# A helical minibinder against a Salinibaculum CBS domain protein

Target sequence: MIPLAVECAMSSPVQTVTAECSAVEAAQRMRADGVGSLVVRDDTDAIAGLVTQSDIIEVLAAGADMATTTVADLMSSPVVTVGSDDRILAAAELMKNNSVRRLPVVDDGELVGIVTTTDLTHYLPRLRGTILRNRPELNPPVTQ

Starting binder sequence: SNMTLEDVLEFIENLNDDERSVYEDVVDDELKEMPAKVIKEYAKYSEEELVEIFEIIQNLLAVEEDEDLIADLKLDQAQVMLVLKRKSEQ

The two are predicted to dock like this:
């Protein structure tokens, strides 16, 4: 069988921000870290939400004062998460059913990564063979 | 989450025009023995694994908005469908 666990396709490390962070600071963090999203943590260090570049653009286009808009005001909440040992199919079903393209990945309540539709699309075996040829370790359990 | 080979075969019979075009291009390439190597890679997977991959692709297509990712997913879908169709005929 091919490895179809979420941890095989997810990205790490995942960047985080507090809910009190301003939208301007969140945008600066995304740019500085080269990421399209940040996981939002609350005062107890629990996962409170997810904020994306698209969220920031939507608020900006709506004419909000970006200096006073906080991550709490624009984040997606409650956040939909997936376990690191869950199957990729379960992650894809969660994405469809909740209309999201990104899921924080947890292991025993601890944030361990993020998985995106891009990650899953690039992880799937491709008929052109480029991904499998360049990453043979992703396919070893199902050799001839 | 309980998709079967028969569900995929029914999907193939009811493809819309865009899906049909991509699928027929994959069929035509396979008849020209290009890219036979990639079809051979998918043939290594079981029917159950390929049905699971098909279901993953369907869920991703339902939510994806990036045109390049959509095109990649549609190509992968067509290739998986061709391999499943061929396995069903054996």

The target is a cyclic nucleotide-binding/CBS domain-containing protein from Salinibaculum, possibly a single domain of it. The site combines a nonpolar surface, including Ile88, Leu89, Ala92, Met95 and Leu120, with charged residues such as Arg87, Glu93, Lys96 and Arg101. The 90-residue binder lays its fourth helix along this surface, while its third and fifth helices reach the target between Thr118 and Arg128.

All structures and binding effects described here are computed, not measured. Each variant edits the best binder so far, called the current lead, which at first is the starting design.

## 1. Glu65→Tyr

The binder's loop residue Glu65 forms a salt bridge with target Arg101. One would expect the Glu65→Tyr variant to bind about as tightly as the current lead. Tyrosine lies against Arg101 and hydrogen bonds to it, plausibly replacing the ion pair, and binder Ser1 gains a hydrogen bond to target Glu93. The edit is not kept.

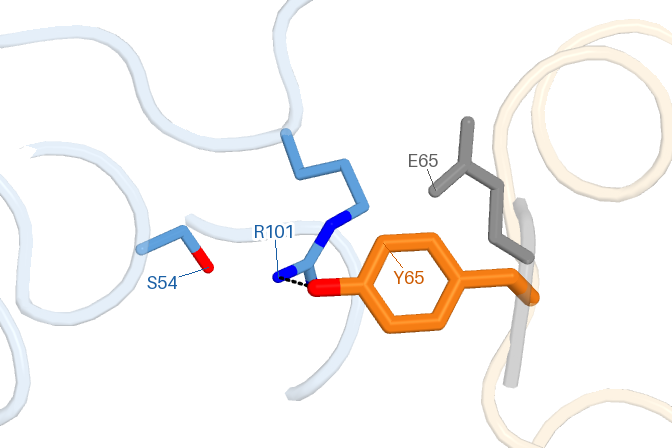
Glu65→Tyr beside target Ser54 and Arg101, with the old side chain gray, the new one orange and target residues blue. Each close-up shows one of several predicted models, with close polar atoms joined by dashes; the discussion ignores those that don't recur across predictions.

## 2. Glu52→Trp, Glu64→Lys and Leu75→Phe

Binder Glu52, in helix 4, touches target Leu4 and Leu89 and pairs with Arg87. Loop residue Glu64 hydrogen bonds to target Thr117, and Leu75, in helix 5, grazes target Arg128. Predicted affinity falls below the current lead's. Trp52 rests on Leu4 and Arg87 without the salt bridge, Lys64 only brushes Arg101, and Phe75 finds no steady partner. The lost ion pair may matter, though no edit is isolated.

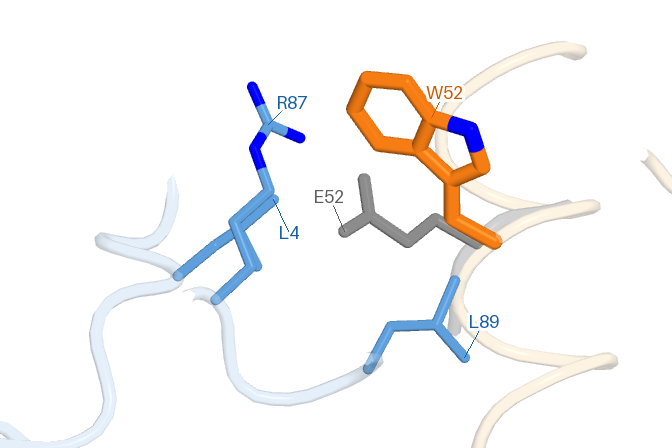
Glu52→Trp with target Leu4, Arg87 and Leu89.

## 3. Asn59→Asp, Leu60→Phe and Leu69→Ser

In binder helix 4, Asn59 meets target Ala92, Glu93 and Lys96, and Leu60 meets Ala92, Thr117 and Leu120. Leu69, in helix 5, covers target Thr118 and Thr121. We'd expect binding far weaker than the current lead's. No reliable arrangement of the complex emerges. Charge repulsion at 59, crowding at 60 and lost nonpolar surface at 69 are all possible causes.

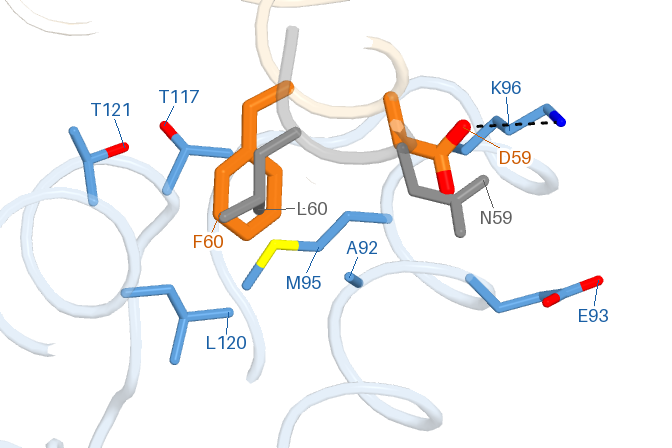
Leu60→Phe and Asn59→Asp near target Ala92, Glu93, Lys96, Thr117 and Leu120.

## 4. Leu73→Lys

Leu73, in binder helix 5, leans on target Thr121. Next to the current lead, this variant is predicted to bind about equally well. Lysine keeps the contact and adds a hydrogen bond to Thr121, as suits a long carbon chain with a polar tip. The binder shifts, however, and its Leu69 leaves target Thr118 and Thr121, perhaps offsetting the gain. The lead stands.

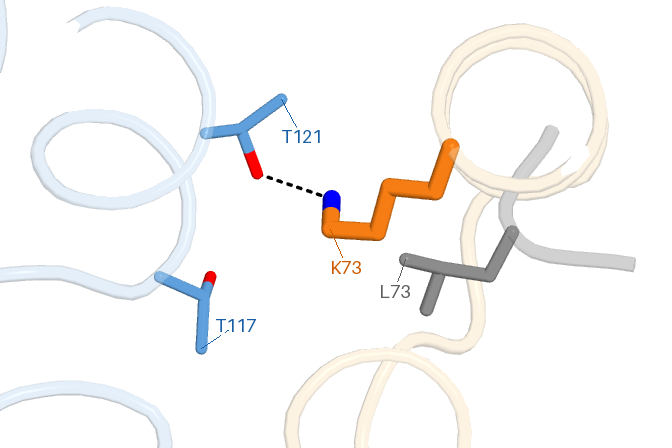
Leu73→Lys with target Thr117 and Thr121.

## 5. Ile53→Leu, Glu64→Tyr and Leu69→Gln

Binder Ile53, in helix 4, touches target Ile2, while Glu64 hydrogen bonds to target Thr117 and Leu69 covers target Thr118 and Thr121. Following these edits, the modelled complex is less stable. Leu53 only skims target Tyr123 and Leu124, Tyr64 trades the hydrogen bond for packing, and Gln69 has no lasting contact. Binder Leu60 also loses target Ala92. Looser nonpolar packing is a likely explanation.

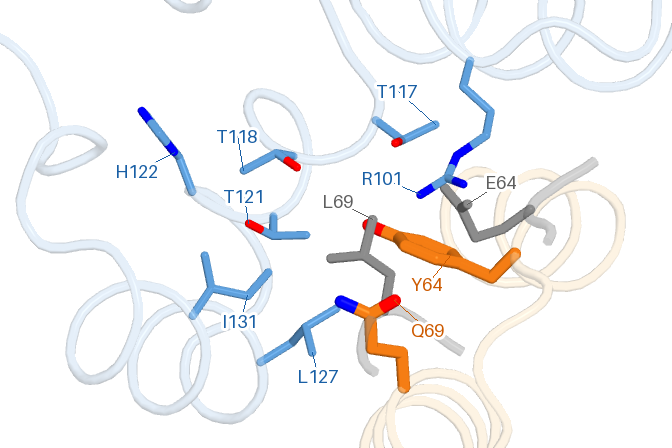
Glu64→Tyr and Leu69→Gln near target Arg101, Thr117, Thr118 and Thr121.

## 6. Tyr42→Ile, Glu64→Lys and Gln79→Pro

Tyr42, in binder helix 3, rests on target Leu127, and Glu64 bonds to target Thr117. Gln79, in helix 5, has no steady partner. One would expect this variant to bind about as tightly as the current lead, which stays. Ile42 preserves the nonpolar contact, Lys64 makes a backbone hydrogen bond with target Arg101, and Pro79 remains unengaged. The Glu64 hydrogen bond seems dispensable in this setting.

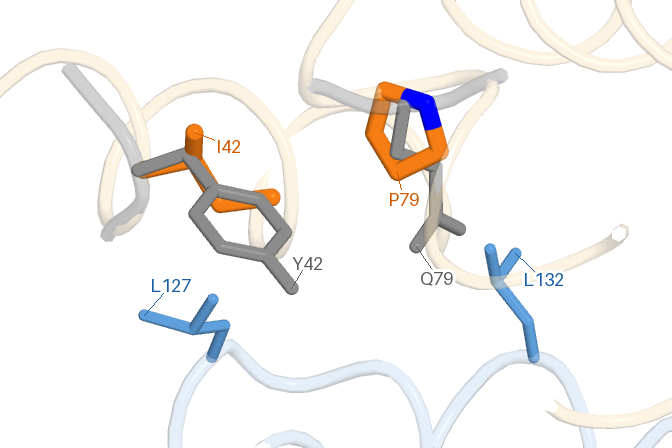
Tyr42→Ile and Gln79→Pro with target Leu127 and Leu132, the old binder overlaid on the new pose.

## 7. Glu52→Met, Leu60→Phe and Val80→Lys

Binder Glu52 pairs with target Arg87, and Leu60 sits against target Ala92, Thr117 and Leu120. Val80, in helix 5, makes no regular contact. Predicted affinity drops far below the current lead's, and the binder's placement becomes uncertain. This result and variant 3 share Phe60, suggesting that the ring fits poorly, but other edits accompany it both times.

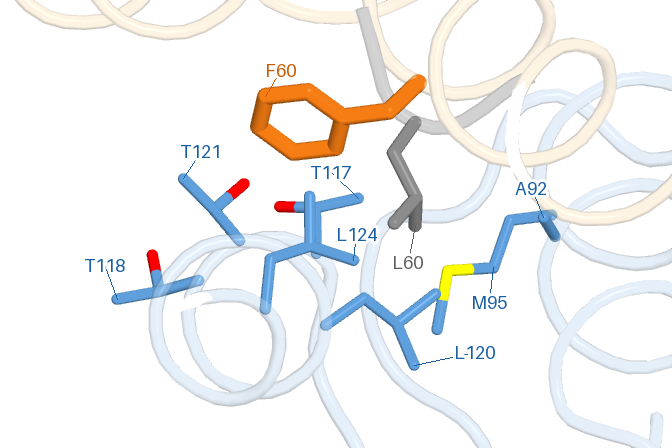
Leu60→Phe among target Ala92, Met95, Thr117, Leu120 and Leu124.

## 8. Glu55→Met

Glu55, in binder helix 4, touches target Leu89 and lies near the like-charged Glu93. For this variant, we'd expect binding on par with the current lead's. Methionine keeps the Leu89 contact and removes the charge, so the repulsion probably costs little. The edit is not adopted.

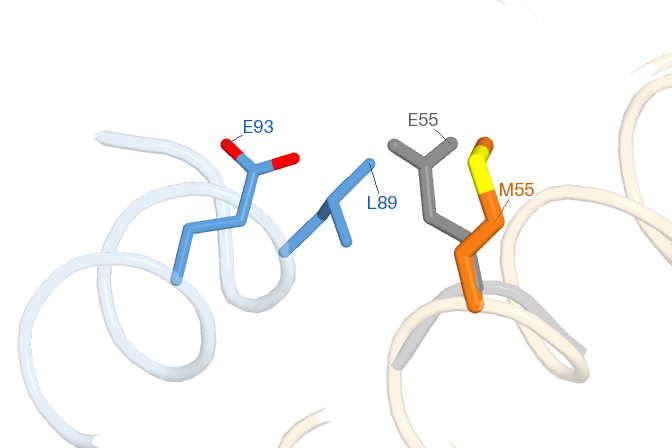
Glu55→Met with target Leu89 and Glu93.

## 9. Lys37→Glu

Lys37, in binder helix 3, has no steady contact with the target. Next to the current lead, the variant is predicted to bind better. Glu37 has no steady partner either, so contacts do not explain the gain. Long-range attraction to the target's arginine-rich segment around Arg128 is one possibility. This variant becomes the current lead.

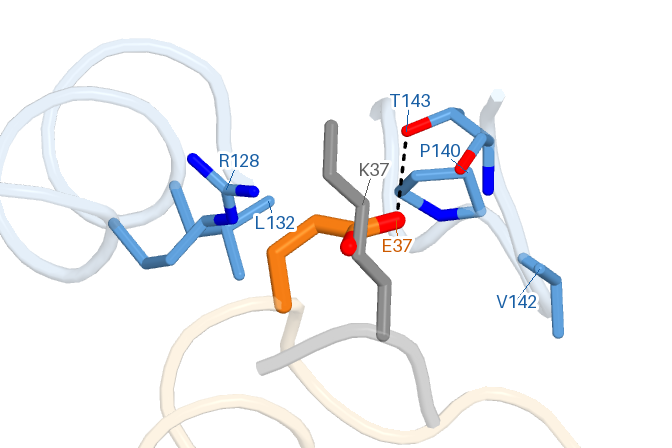
Lys37→Glu with target Arg128, Leu132 and Pro140, the old binder overlaid on the new pose.

## 10. Leu60→Asn

Binder Leu60 spans target Ala92, Thr117 and Leu120. Following this single edit, the modelled complex is much less stable. Asparagine retains only Leu120, and binder Glu52 loses target Leu4. A polar amide probably gives up its water here without finding hydrogen-bond partners in return.

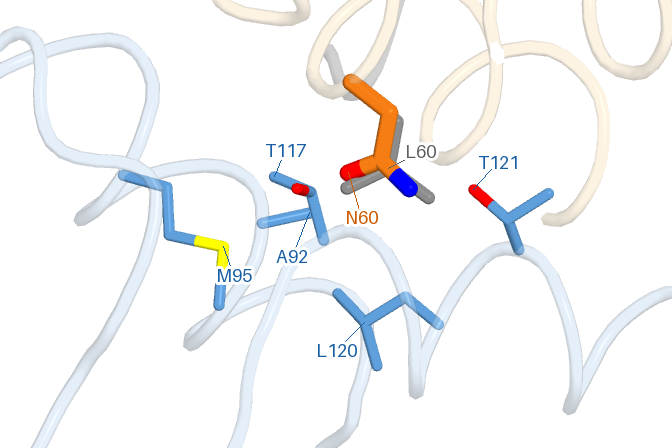
Leu60→Asn among target Ala92, Met95, Thr117, Leu120 and Thr121.

## 11. Glu55→Pro

Binder Glu55 lies on target Leu89, close to Glu93. One would expect the proline variant to bind about as tightly as the current lead. Pro55 still touches Leu89, although binder Glu52 loses that residue and Leu60 loses target Ala92. Proline usually strains a helix, so this position appears unusually permissive. The lead is unchanged.

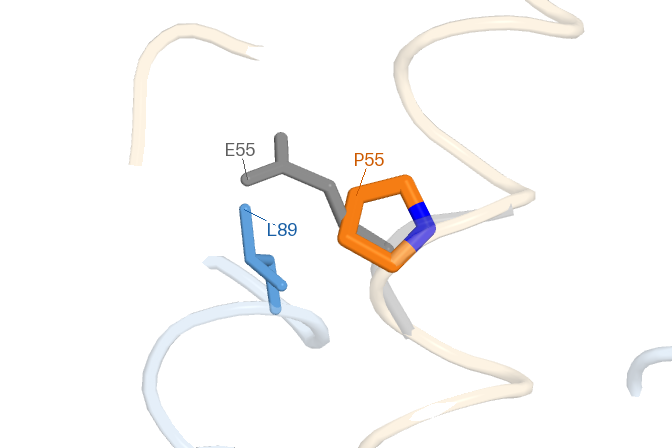
Glu55→Pro beside target Leu89.

## 12. Leu60→Thr

The edit again replaces binder Leu60, which contacts target Ala92, Thr117 and Leu120. Predicted affinity stays near the current lead's. Threonine touches only Thr117, while binder Tyr45 gains target Pro125 and binder Glu65 settles against target Arg101. These contacts may compensate, and a compact, methyl-bearing side chain may be easier to bury than an amide. Leucine stays in the lead.

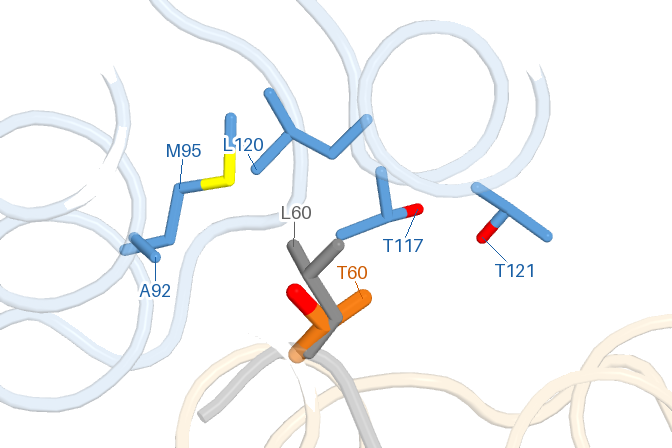
Leu60→Thr among target Ala92, Met95, Thr117, Leu120 and Thr121.

## 13. Tyr45→Phe, Glu55→Tyr and Ile56→Pro

The binder's loop residue Tyr45 touches target Ile2. In helix 4, Glu55 meets target Leu89, and Ile56 meets both Ile88 and Leu89. We'd expect binding much weaker than the current lead's. The binder moves, bringing Phe45 to target Arg128, Ile131 and Leu132. Tyr55 disengages, Pro56 keeps only Leu89, and binder Glu52 loses its contacts. New salt bridges elsewhere apparently cannot make up for this. Pro56 is a plausible but unproven cause.

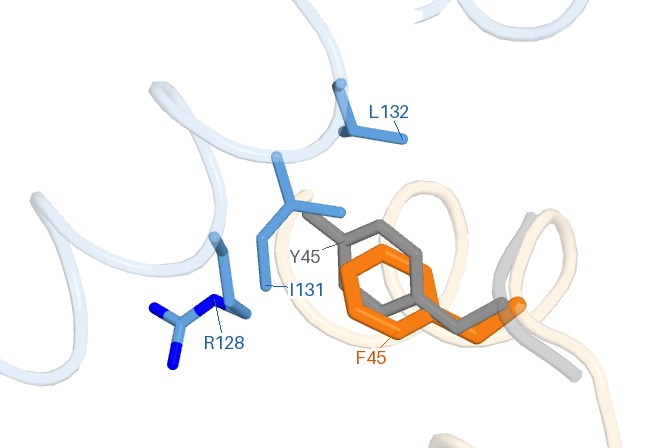
Tyr45→Phe with target Arg128, Ile131 and Leu132, the old binder overlaid on the new pose.

## 14. Glu33→Met

Glu33 lies in a binder loop with no steady target partner. Next to the current lead, the variant is predicted to bind equally well. Methionine also stays clear of the target, which probably explains the indifference. The edit is not kept.

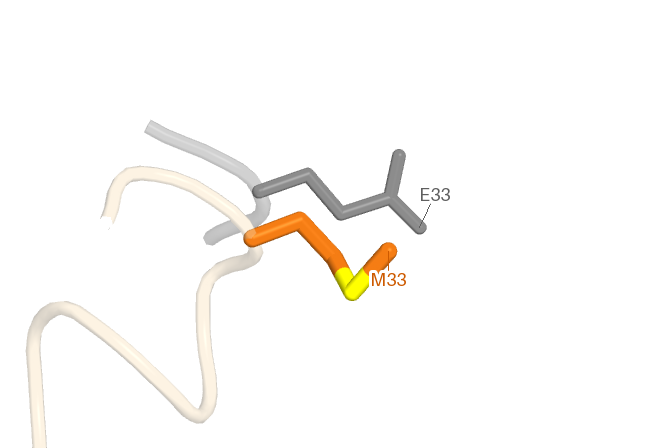
Glu33→Met, with no target residue close enough to draw.

## 15. Lys40→Glu

Lys40, in binder helix 3, makes no regular target contact. Following the edit, the modelled complex is about as stable as before, and the lead stands. Glu40 is likewise unengaged. Since the same charge reversal helps at position 37, added negative charge alone seems insufficient.

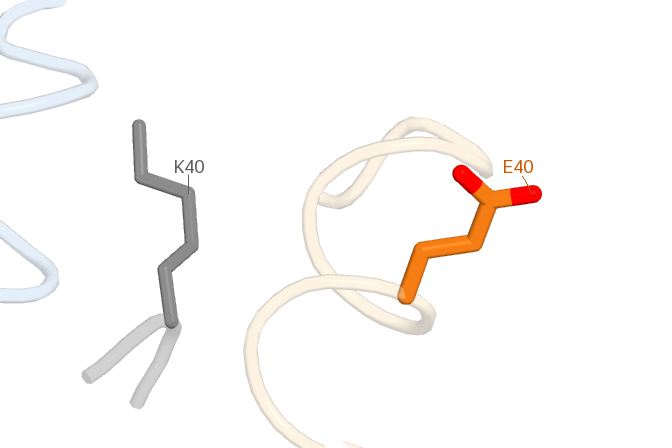
Lys40→Glu, the old binder overlaid on the new pose, with no target residue close enough to draw.

## 16. Glu33→Ser, Glu41→Trp and Asn59→Glu

Binder Glu33 is unengaged, Glu41 in helix 3 grazes target Arg128, and Asn59 meets target Ala92, Glu93 and Lys96. One would expect this variant to bind more weakly than the current lead. Ser33 stays free and Trp41 reaches target Leu127. Glu59 forms a salt bridge with Lys96 but also sits beside Glu93. That repulsion may cancel the attraction, although the three edits cannot be separated.

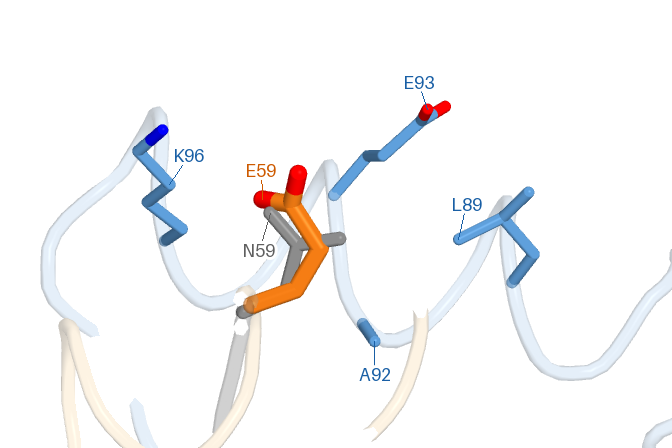
Asn59→Glu with target Leu89, Ala92, Glu93 and Lys96.

## 17. Leu60→Lys

Binder Leu60 occupies the patch formed by target Ala92, Thr117 and Leu120. Predicted affinity falls far below the current lead's, and no dependable binding geometry is found. Burying a charge in this largely nonpolar spot, with target Arg101 nearby, is probably too costly.

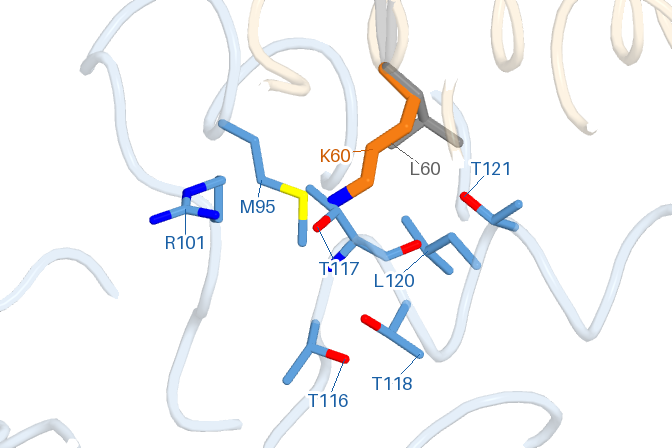
Leu60→Lys near target Met95, Arg101, Thr117 and Leu120, the variant overlaid on the earlier design's pose.

## 18. Glu41→Lys, Ile56→Phe and Val63→Leu

Binder Glu41 brushes target Arg128. In helix 4, Ile56 contacts target Ile88 and Leu89, and Val63 contacts Met95, Ser99 and Arg101. We'd expect binding weaker than the current lead's. Lys41 lies against Arg128, Phe56 adds target Ala92, Leu120, Leu124 and Leu127, and Leu63 adds Lys96 and Thr117. Yet the binder shifts, losing its hold on target Ile2 through Tyr45, Leu4 through Glu52 and Leu89 through Glu55. The larger side chains may wedge the helix out of position.

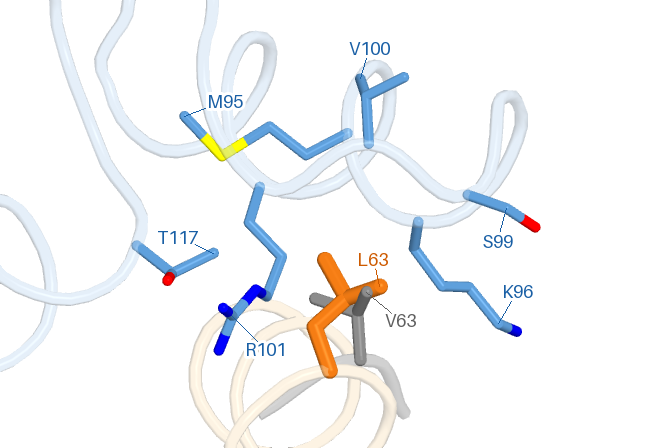
Val63→Leu with target Met95, Lys96, Ser99, Arg101 and Thr117.

## 19. Ser21→Glu, Glu41→Lys and Asp76→Ser

Ser21, in binder helix 2, has no steady partner, and Glu41 grazes target Arg128. Asp76, in helix 5, lightly touches target Thr121, Leu124 and Pro125. Next to the current lead, the variant is predicted to bind better. The pose shifts, and Glu21 forms a salt bridge with target Arg135. Ser76 and binder Tyr42 hydrogen bond to the backbone of target Pro125, and binder Asp25 to that of Arg133. Lys41 merely skims target Arg126 and Leu127. The wider polar network likely helps, but no single edit can be credited. All three are kept.

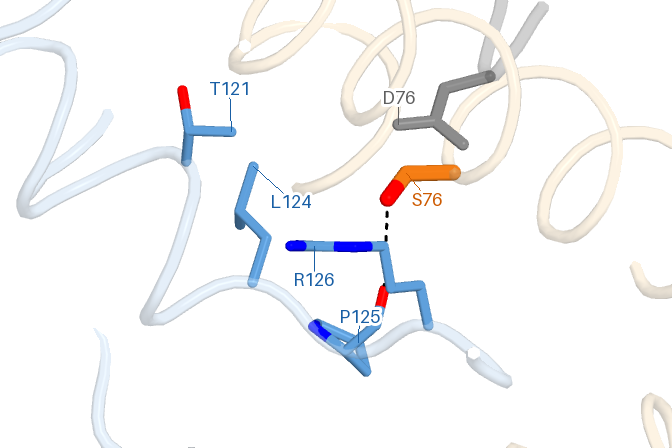
Asp76→Ser with target Thr121, Leu124, Pro125 and Arg126.

## The resulting design

Final binder sequence: SNMTLEDVLEFIENLNDDEREVYEDVVDDELKEMPAEVIKKYAKYSEEELVEIFEIIQNLLAVEEDEDLIADLKLSQAQVMLVLKRKSEQ

Variant 19 is the best design overall, carrying Ser21→Glu, Lys37→Glu, Glu41→Lys and Asp76→Ser. It is predicted to bind far better than the starting design, and its interface is modelled with confidence.

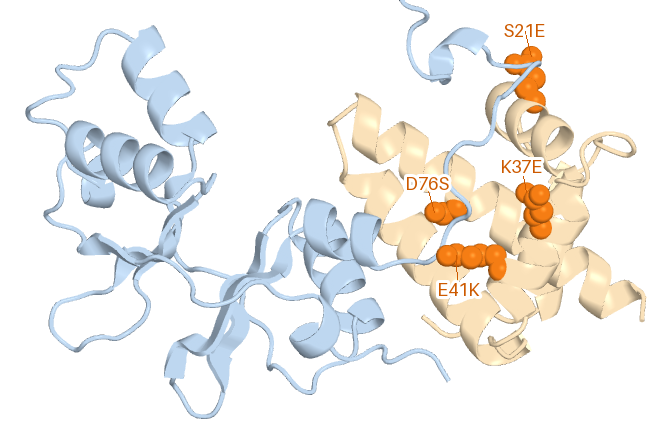
The final complex, with the target pale blue, the binder pale orange and side chains that differ from the start as orange spheres.

## What the target wants from a binder

The predictions favor moderately sized aliphatic side chains along binder helix 4: Ile56 on target Ile88 and Leu89, Leu60 on Ala92, Thr117 and Leu120, and Val63 on Met95. In helix 5, Leu69 covers target Thr118 and Thr121. The evidence is clearest at position 60, which tolerates threonine but fares much worse with asparagine or lysine.

Around this core, the favored design places acids against target arginines: Glu52 with Arg87, Glu65 with Arg101, Asp72 with Arg126, Asp29 with Arg133, and Asp18 and Glu21 with Arg135. Binder Asp25, Tyr42, Ser76 and Gln79 hydrogen bond to the backbone of the target loop running from Pro125 to Asn134. Glu37 is favored despite lacking a steady contact, and positions 33, 40, 55, 65 and 73 accept the substitutions tried singly.

The predictions argue against an amide or a positive charge at 60. More tentatively, because these edits come only in combinations, they disfavor phenylalanine at 56 or 60, proline at 56, an acid at 59, a polar residue at 69 and loss of the acid at 52.